The target was large ribosomal subunit protein eL20 from Methanomethylophilaceae.

Target sequence: MKAFRITGTYANPRKRQDFSIEMSGIDEVAVREKALSTLGSKHKLKRREIEIESIVEVPRDQVQSHVVQYEIGE

Starting antibody Fv, numbered sequentially along each chain: VH: EVQLQQSGPELVKPGASVKVSCKASGYTLTSFGLYWVKQNHGESLEWIAYINLDTGRAFYNQKFQGKATVTLDKSSSTAFMHLNSLTSEDSAVYYCARAYSNYWFWGQGTLVTVSA VL: QAVVTQESALTTSPGETVTLTCRSSTGDLKGSGSVNWVQEKPDHLFSGLIGVGNKREPGVPARFSGSLTGDKAVLTITGAQTEDEAIYFCALRRSRRLVFGGGTKLTVL

All structures and binding outcomes here were predicted by computer, not measured.

## Design 1

The light-chain changes K30N, S32D and R96S gave a much poorer predicted binder than the starting antibody, which remained the working design. Light-chain Arg96 had formed salt bridges with target Asp18 and Glu53, whereas Lys30 and Ser32 of that chain had only grazed the target. The variant could not be placed reliably. Losing the salt bridges was the likeliest cause, although the changes were not separated.

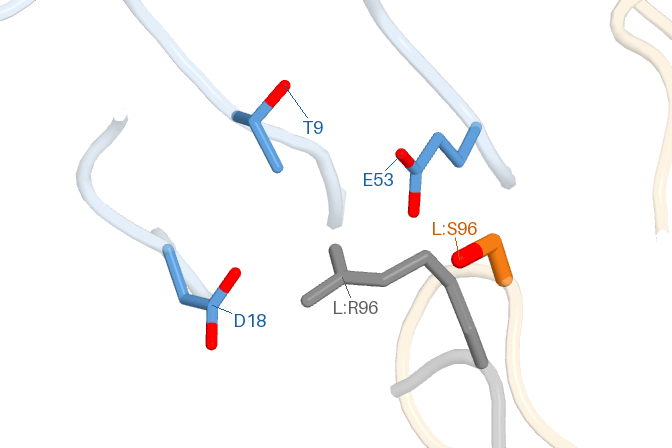
Light-chain R96S, with the old side chain in gray, the new one in orange, and target Thr9, Asp18 and Glu53 in blue. These views use one predicted model apiece and draw its polar contacts as dashes; the text follows the consensus of the predictions, so the two can differ.

## Design 2

With heavy-chain L29F, Y50F and R57A, the antibody was a poorer predicted binder, and the changes were dropped. Heavy-chain Arg57 had paired with target Glu51 and packed against target Arg16 despite their like charges; alanine kept only a faint contact with Glu51. Heavy-chain position 50 still lay against target Glu53, and position 29 had no stable contact either way, so the missing arginine probably mattered most.

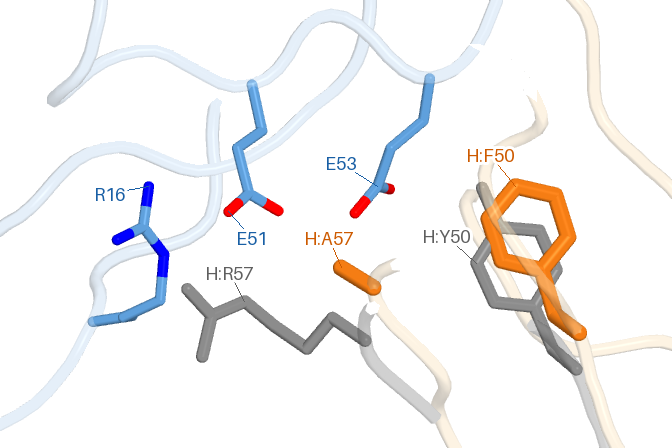
Heavy-chain R57A and Y50F beside target Arg16, Glu51 and Glu53.

## Design 3

Heavy-chain R57W with light-chain G33Q produced a far poorer predicted binder, and neither was kept. No dependable binding mode emerged. Tryptophan could not replace the salt bridge to target Glu51, while glutamine added bulk where glycine had skimmed target Arg5. Either could have contributed.

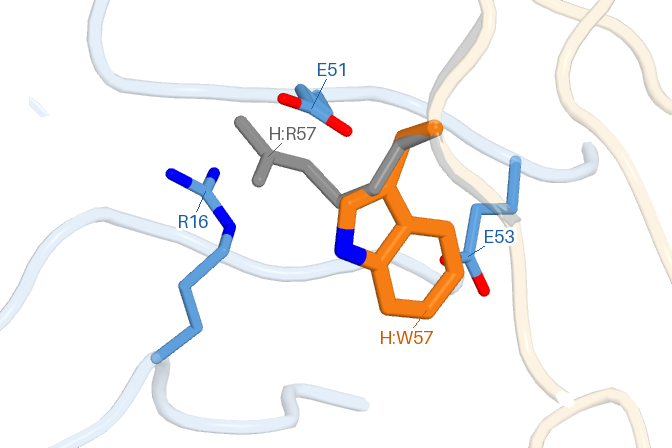
Heavy-chain R57W, laid onto the earlier design's pose, near target Arg16, Glu51 and Glu53.

## Design 4

Light-chain S32A alone yielded a comparable predicted binder, leaving the working design unchanged. The serine had brushed target Arg5, and alanine made no lasting contact, suggesting that the hydroxyl contributed little.

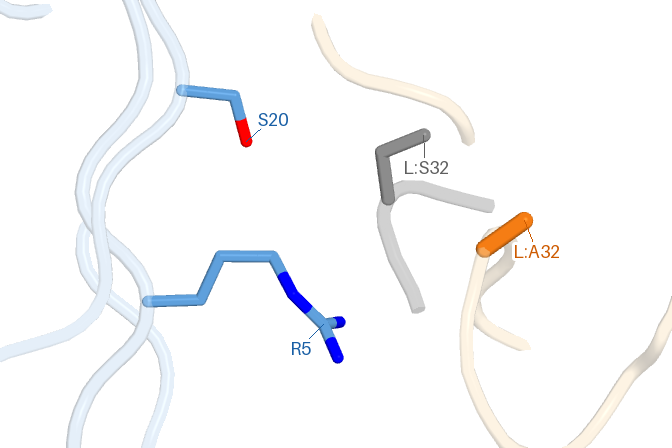
Light-chain S32A near target Arg5 and Ser20.

## Design 5

Light-chain K30Y and G53T made a poorer predicted binder and were set aside. Light-chain Tyr30 traded the lysine's faint contact with target Asp61 for packing against target Gln62 and a hydrogen bond from its backbone to target Arg5. However, light-chain Thr53 found no steady partner, and heavy-chain Asn102 stopped packing against target Val56 and Glu57. That loss may have outweighed the local gains.

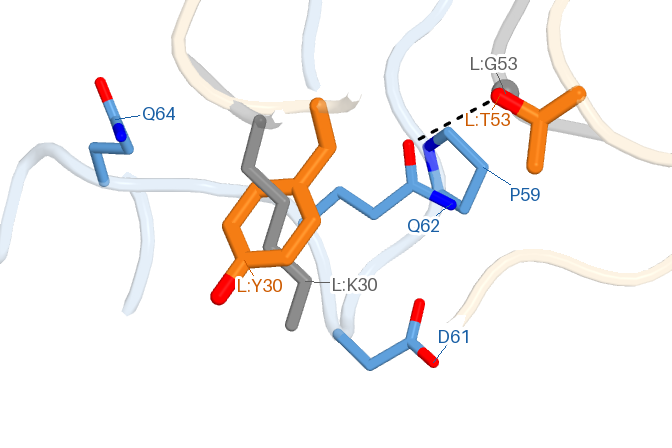
Light-chain K30Y and G53T with target Pro59, Asp61, Gln62 and Gln64.

## Design 6

Combining heavy-chain N52S and S101E resulted in a much poorer predicted binder, which was discarded. Heavy-chain Asn52 had lightly touched target Glu51, Ile52 and Glu53, and heavy-chain Ser101 had bordered target Glu28, Ile55 and Val56. The variant's placement was uncertain. Repulsion between the new glutamate and target Glu28 was plausible, but shortening the asparagine could also have hurt.

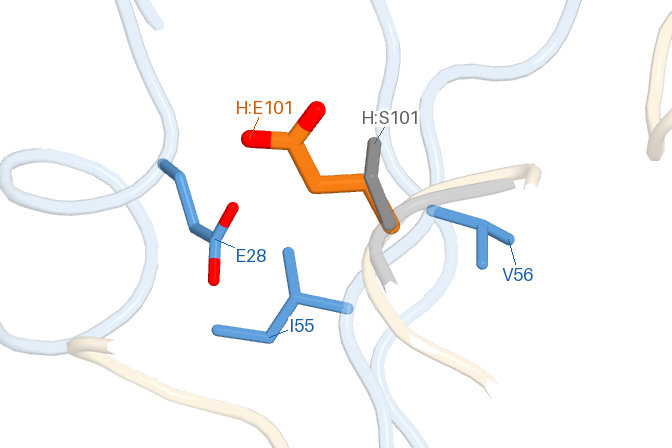
Heavy-chain S101E beside target Glu28, Ile55 and Val56.

## Design 7

The light-chain pair S32L and G53N gave a poorer predicted binder and was not retained. Light-chain Asn53 hydrogen-bonded to the backbone of target Glu57 and rested against target Pro59, which glycine had scarcely reached. Light-chain Leu32 made no stable contact, and its neighbor Gly31 lost a backbone hydrogen bond to target Arg5, possibly costing more than the asparagine added.

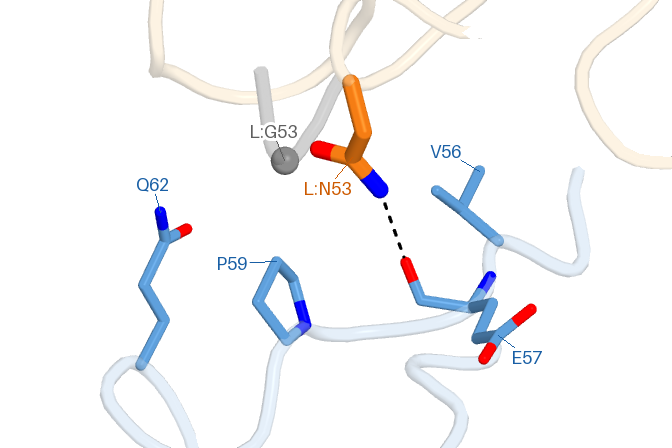
Light-chain G53N with target Val56, Glu57, Pro59 and Gln62.

## Design 8

Heavy-chain F32A and light-chain R96F made the antibody a far poorer predicted binder, so both were dropped. Heavy-chain Phe32 had only grazed target Glu53, whereas light-chain Arg96 had bridged that residue and target Asp18. No reliable complex was obtained, most plausibly because an uncharged ring could not satisfy those carboxylates.

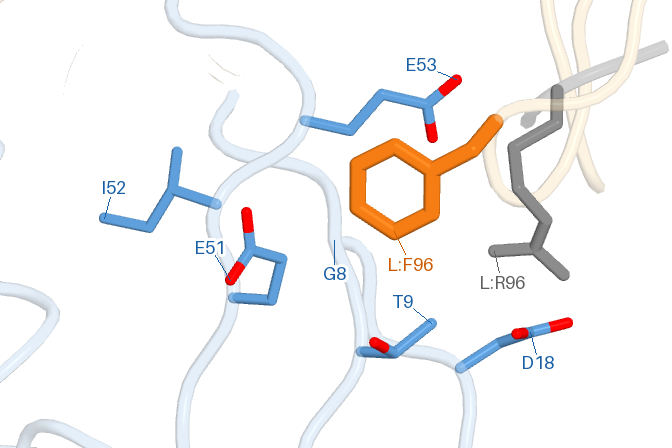
Light-chain R96F among target residues including Thr9, Asp18, Glu51 and Glu53.

## Design 9

Heavy-chain S101G and W104L produced a better predicted binder, which became the working design. Glycine, like the serine before it, only brushed target Glu28, Ile55 and Val56, and neither residue at heavy-chain position 104 steadily touched the target. The contacts did not explain the gain or show which change was responsible.

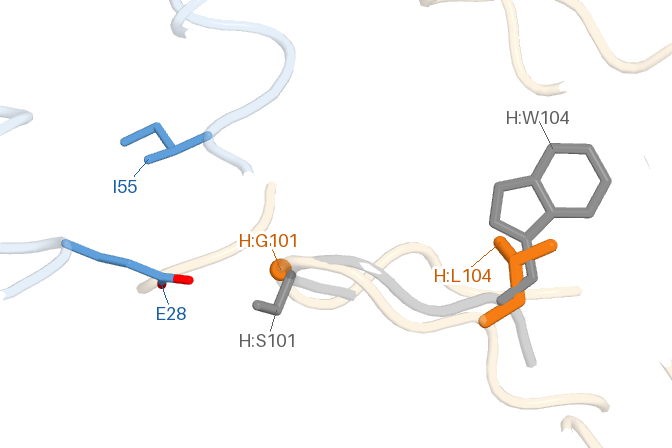
Heavy-chain S101G and W104L with target Glu28 and Ile55.

## Design 10

Light-chain R96E alone gave a much poorer predicted binder than design 9 and was rejected. A negative charge replaced the arginine that had paired with target Asp18 and Glu53, and the antibody no longer had a well-defined position. This single change supported the inference from the serine and phenylalanine variants that the acidic patch needed a positive partner.

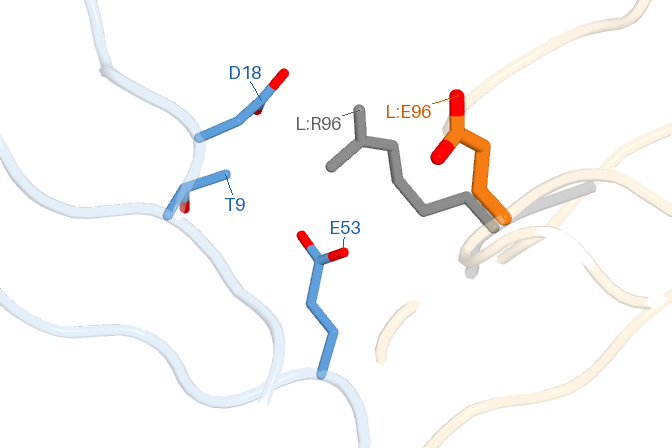
Light-chain R96E near target Thr9, Asp18 and Glu53.

## Design 11

With heavy-chain F32P, the antibody was a better predicted binder, and the change was carried forward. Proline packed against target Glu53, which phenylalanine had hardly touched. In the same loop, heavy-chain Leu29 gained packing with target Arg32, and heavy-chain Thr30 with target Glu28 and Val29, although heavy-chain Asp54 lost a salt bridge to target Arg32. The smaller, more rigid proline may have let the loop settle against this target helix.

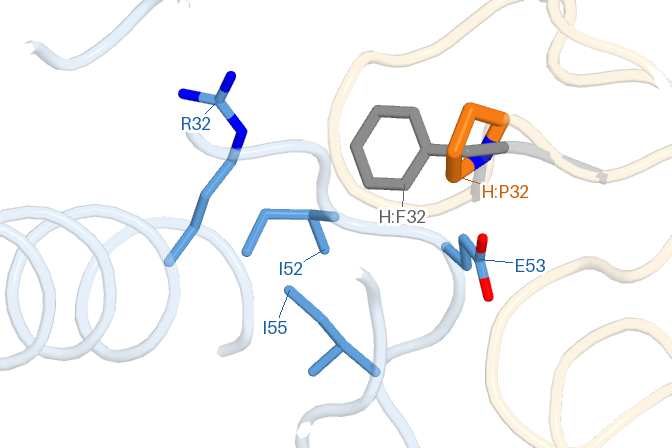
Heavy-chain F32P with target Arg32, Ile52, Glu53 and Ile55.

## Design 12

Heavy-chain L29F and N52D yielded a far poorer predicted binder, so design 11 stayed the working design. There, heavy-chain Leu29 lay against target Arg32, and heavy-chain Asn52 hydrogen-bonded to target Glu51 and the backbone of target Ile52. The variant could not be positioned with confidence. Aspartate would have replaced a hydrogen-bond donor with a negative charge beside Glu51, though phenylalanine might also have crowded the helix.

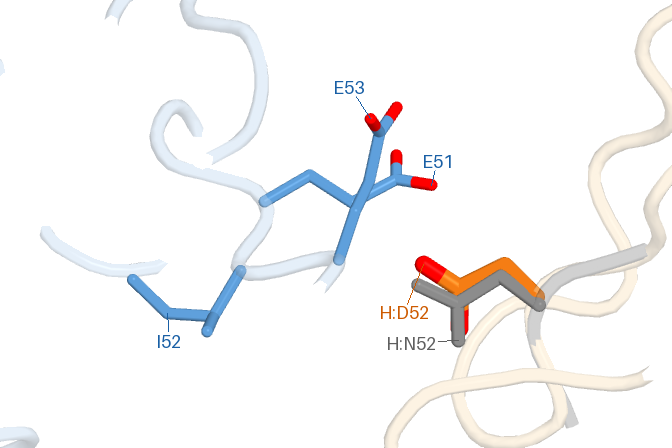
Heavy-chain N52D, laid onto the earlier design's pose, beside target Glu51, Ile52 and Glu53.

## Design 13

Heavy-chain T30Y and R57D, together with light-chain R96N, made a much poorer predicted binder and were discarded. The changes removed the arginines that had paired with target Glu51, Asp18 and Glu53, and put a large ring where threonine had nestled among target Glu28, Val29, Arg32 and Ile55. No trustworthy arrangement was found; lost charge pairing and crowding were both possible causes.

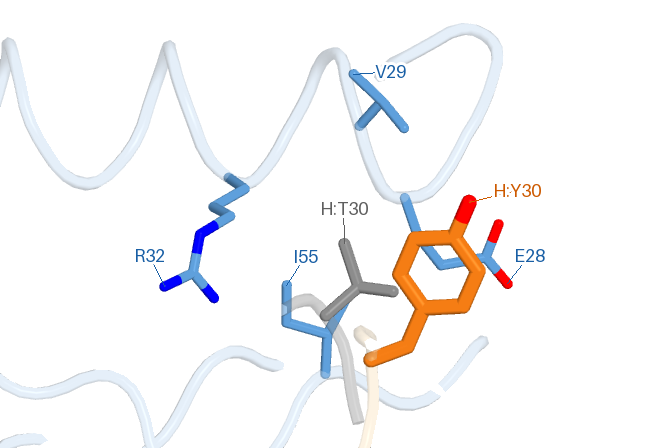
Heavy-chain T30Y with target Glu28, Val29, Arg32 and Ile55.

## Design 14

On its own, light-chain G53E gave a poorer predicted binder, and the working design stood. Where glycine had skimmed target Pro59 and Gln62, glutamate packed against Pro59 and formed a salt bridge with target Arg5. Meanwhile, heavy-chain Thr30 lost its packing with target Ile55, and heavy-chain Asn52 its hydrogen bond to target Glu51. The light chain's gain apparently came at the heavy chain's expense.

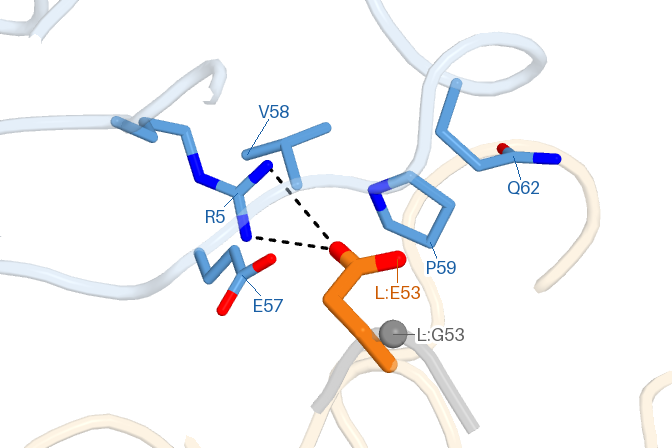
Light-chain G53E near target Arg5, Glu57, Pro59 and Gln62.

## Design 15

Heavy-chain F59L with light-chain V52P resulted in a far poorer predicted binder, and neither was kept. The antibody sat differently on the target: light-chain Pro52 met target Ser54, whereas valine had met target Val56, and heavy-chain Leu59 lost the phenylalanine's slight contacts with target Thr9 and Glu53. Proline may have distorted its loop, but its effect was not isolated.

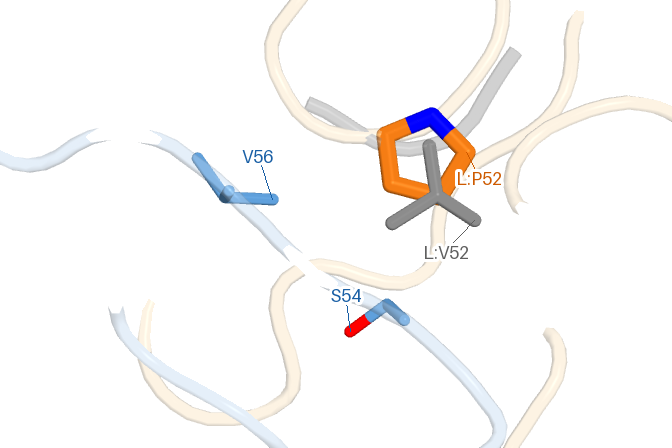
Light-chain V52P beside target Ser54 and Val56, with the old binder laid onto the new pose.

## Design 16

Heavy-chain G33A with light-chain S34D and G53E produced a better predicted binder, and all three entered the working design. Light-chain Asp34, at a position previously without stable contact, joined light-chain Glu53 in forming salt bridges with target Arg5; the glutamate also packed against target Pro59. Heavy-chain Ala33, like glycine, only grazed target Glu53. The gain came despite heavy-chain Tyr50 losing its packing and hydrogen bond with target Glu53, and heavy-chain Asn102 its packing with target Glu57. Since G53E alone had been unfavorable, one or both accompanying changes evidently made the difference.

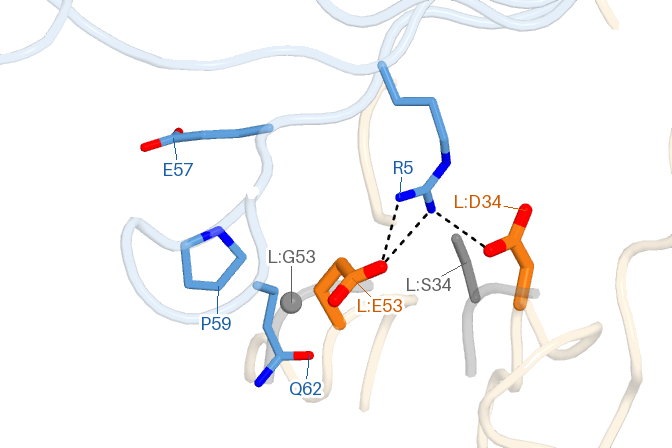
Light-chain G53E and S34D with target Arg5, Glu57, Pro59 and Gln62.

## Design 17

Heavy-chain T55S made a poorer predicted binder than design 16 and was not adopted. Serine preserved threonine's hydrogen bond and packing with target Glu51, but light-chain Asp34 lost its salt bridge to target Arg5. The local contacts did not explain the decline, although threonine's methyl group may have helped steady the loop.

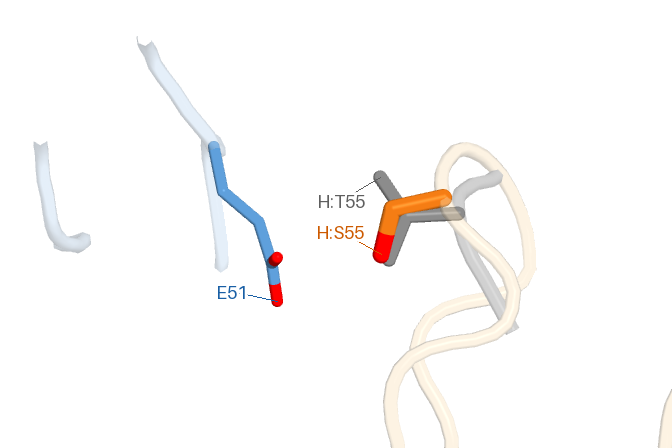
Heavy-chain T55S beside target Glu51.

## Design 18

Heavy-chain Y27N and light-chain D28S gave a better predicted binder and were both kept. Heavy-chain Asn27 just reached target Val29, whereas tyrosine had made no stable contact, and light-chain position 28 had no steady partner before or after. So small a difference in contacts left the gain unexplained.

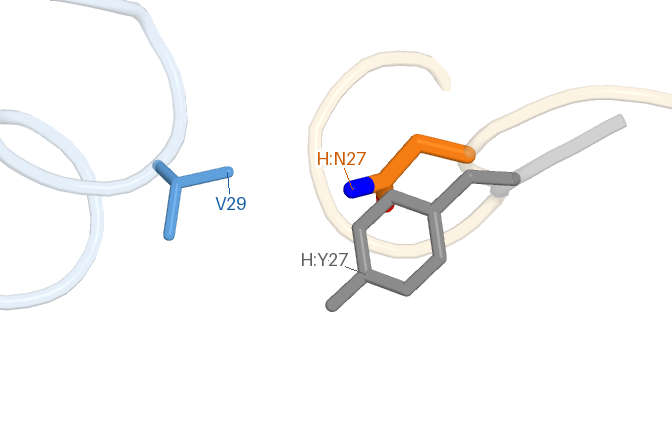
Heavy-chain Y27N near target Val29.

## The final design and what the predictions favored

Design 18 was the best overall, a far better predicted binder than the starting antibody, with a confidently modelled interface. It carried heavy-chain Y27N, F32P, G33A, S101G and W104L, and light-chain D28S, S34D and G53E.

Final sequences: VH: EVQLQQSGPELVKPGASVKVSCKASGNTLTSPALYWVKQNHGESLEWIAYINLDTGRAFYNQKFQGKATVTLDKSSSTAFMHLNSLTSEDSAVYYCARAYGNYLFWGQGTLVTVSA VL: QAVVTQESALTTSPGETVTLTCRSSTGSLKGSGDVNWVQEKPDHLFSGLIGVENKREPGVPARFSGSLTGDKAVLTITGAQTEDEAIYFCALRRSRRLVFGGGTKLTVL

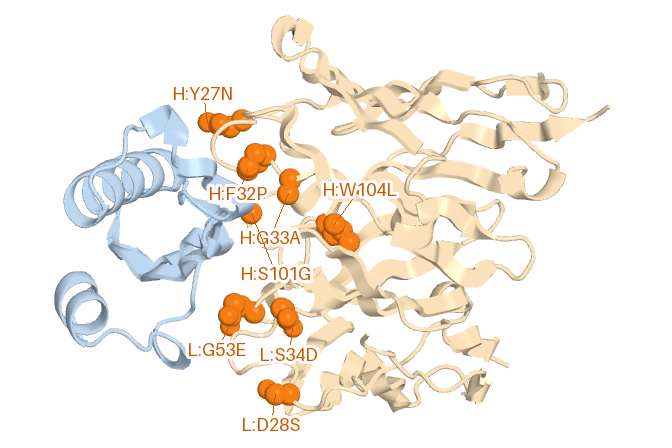
The whole final complex, with the target in pale blue, the antibody in pale orange, and side chains that differ from the start as orange spheres.

The predictions favored positive side chains opposite the target's acidic strands: light-chain Arg96 for target Asp18 and Glu53, heavy-chain Arg57 for target Glu51, and light-chain Lys55 for target Glu57. Neutral hydrogen-bonding residues supported them, with heavy-chain Asn52 and Thr55 at target Glu51, and heavy-chain Asn102 at the backbone of target Glu57. Against the target helix bearing Glu28, Val29 and Arg32, the favored arrangement was close packing by heavy-chain Leu29 and Thr30, with proline at position 32 of that loop.

Acidic side chains met two target arginines, heavy-chain Asp54 pairing with Arg32 and light-chain Glu53 with Arg5. That glutamate was favored only alongside heavy-chain Ala33 and light-chain Asp34, although the latter's salt bridge was not among the final contacts.

The predictions disfavored every design that replaced light-chain Arg96, heavy-chain Arg57 or heavy-chain Asn52, though only Arg96 was changed alone. They also disfavored serine at heavy-chain position 55 and combinations containing aromatic rings at heavy-chain positions 29 or 30 or proline at light-chain position 52. New contacts did not by themselves ensure better predicted binding, and had to be weighed against losses elsewhere in the interface.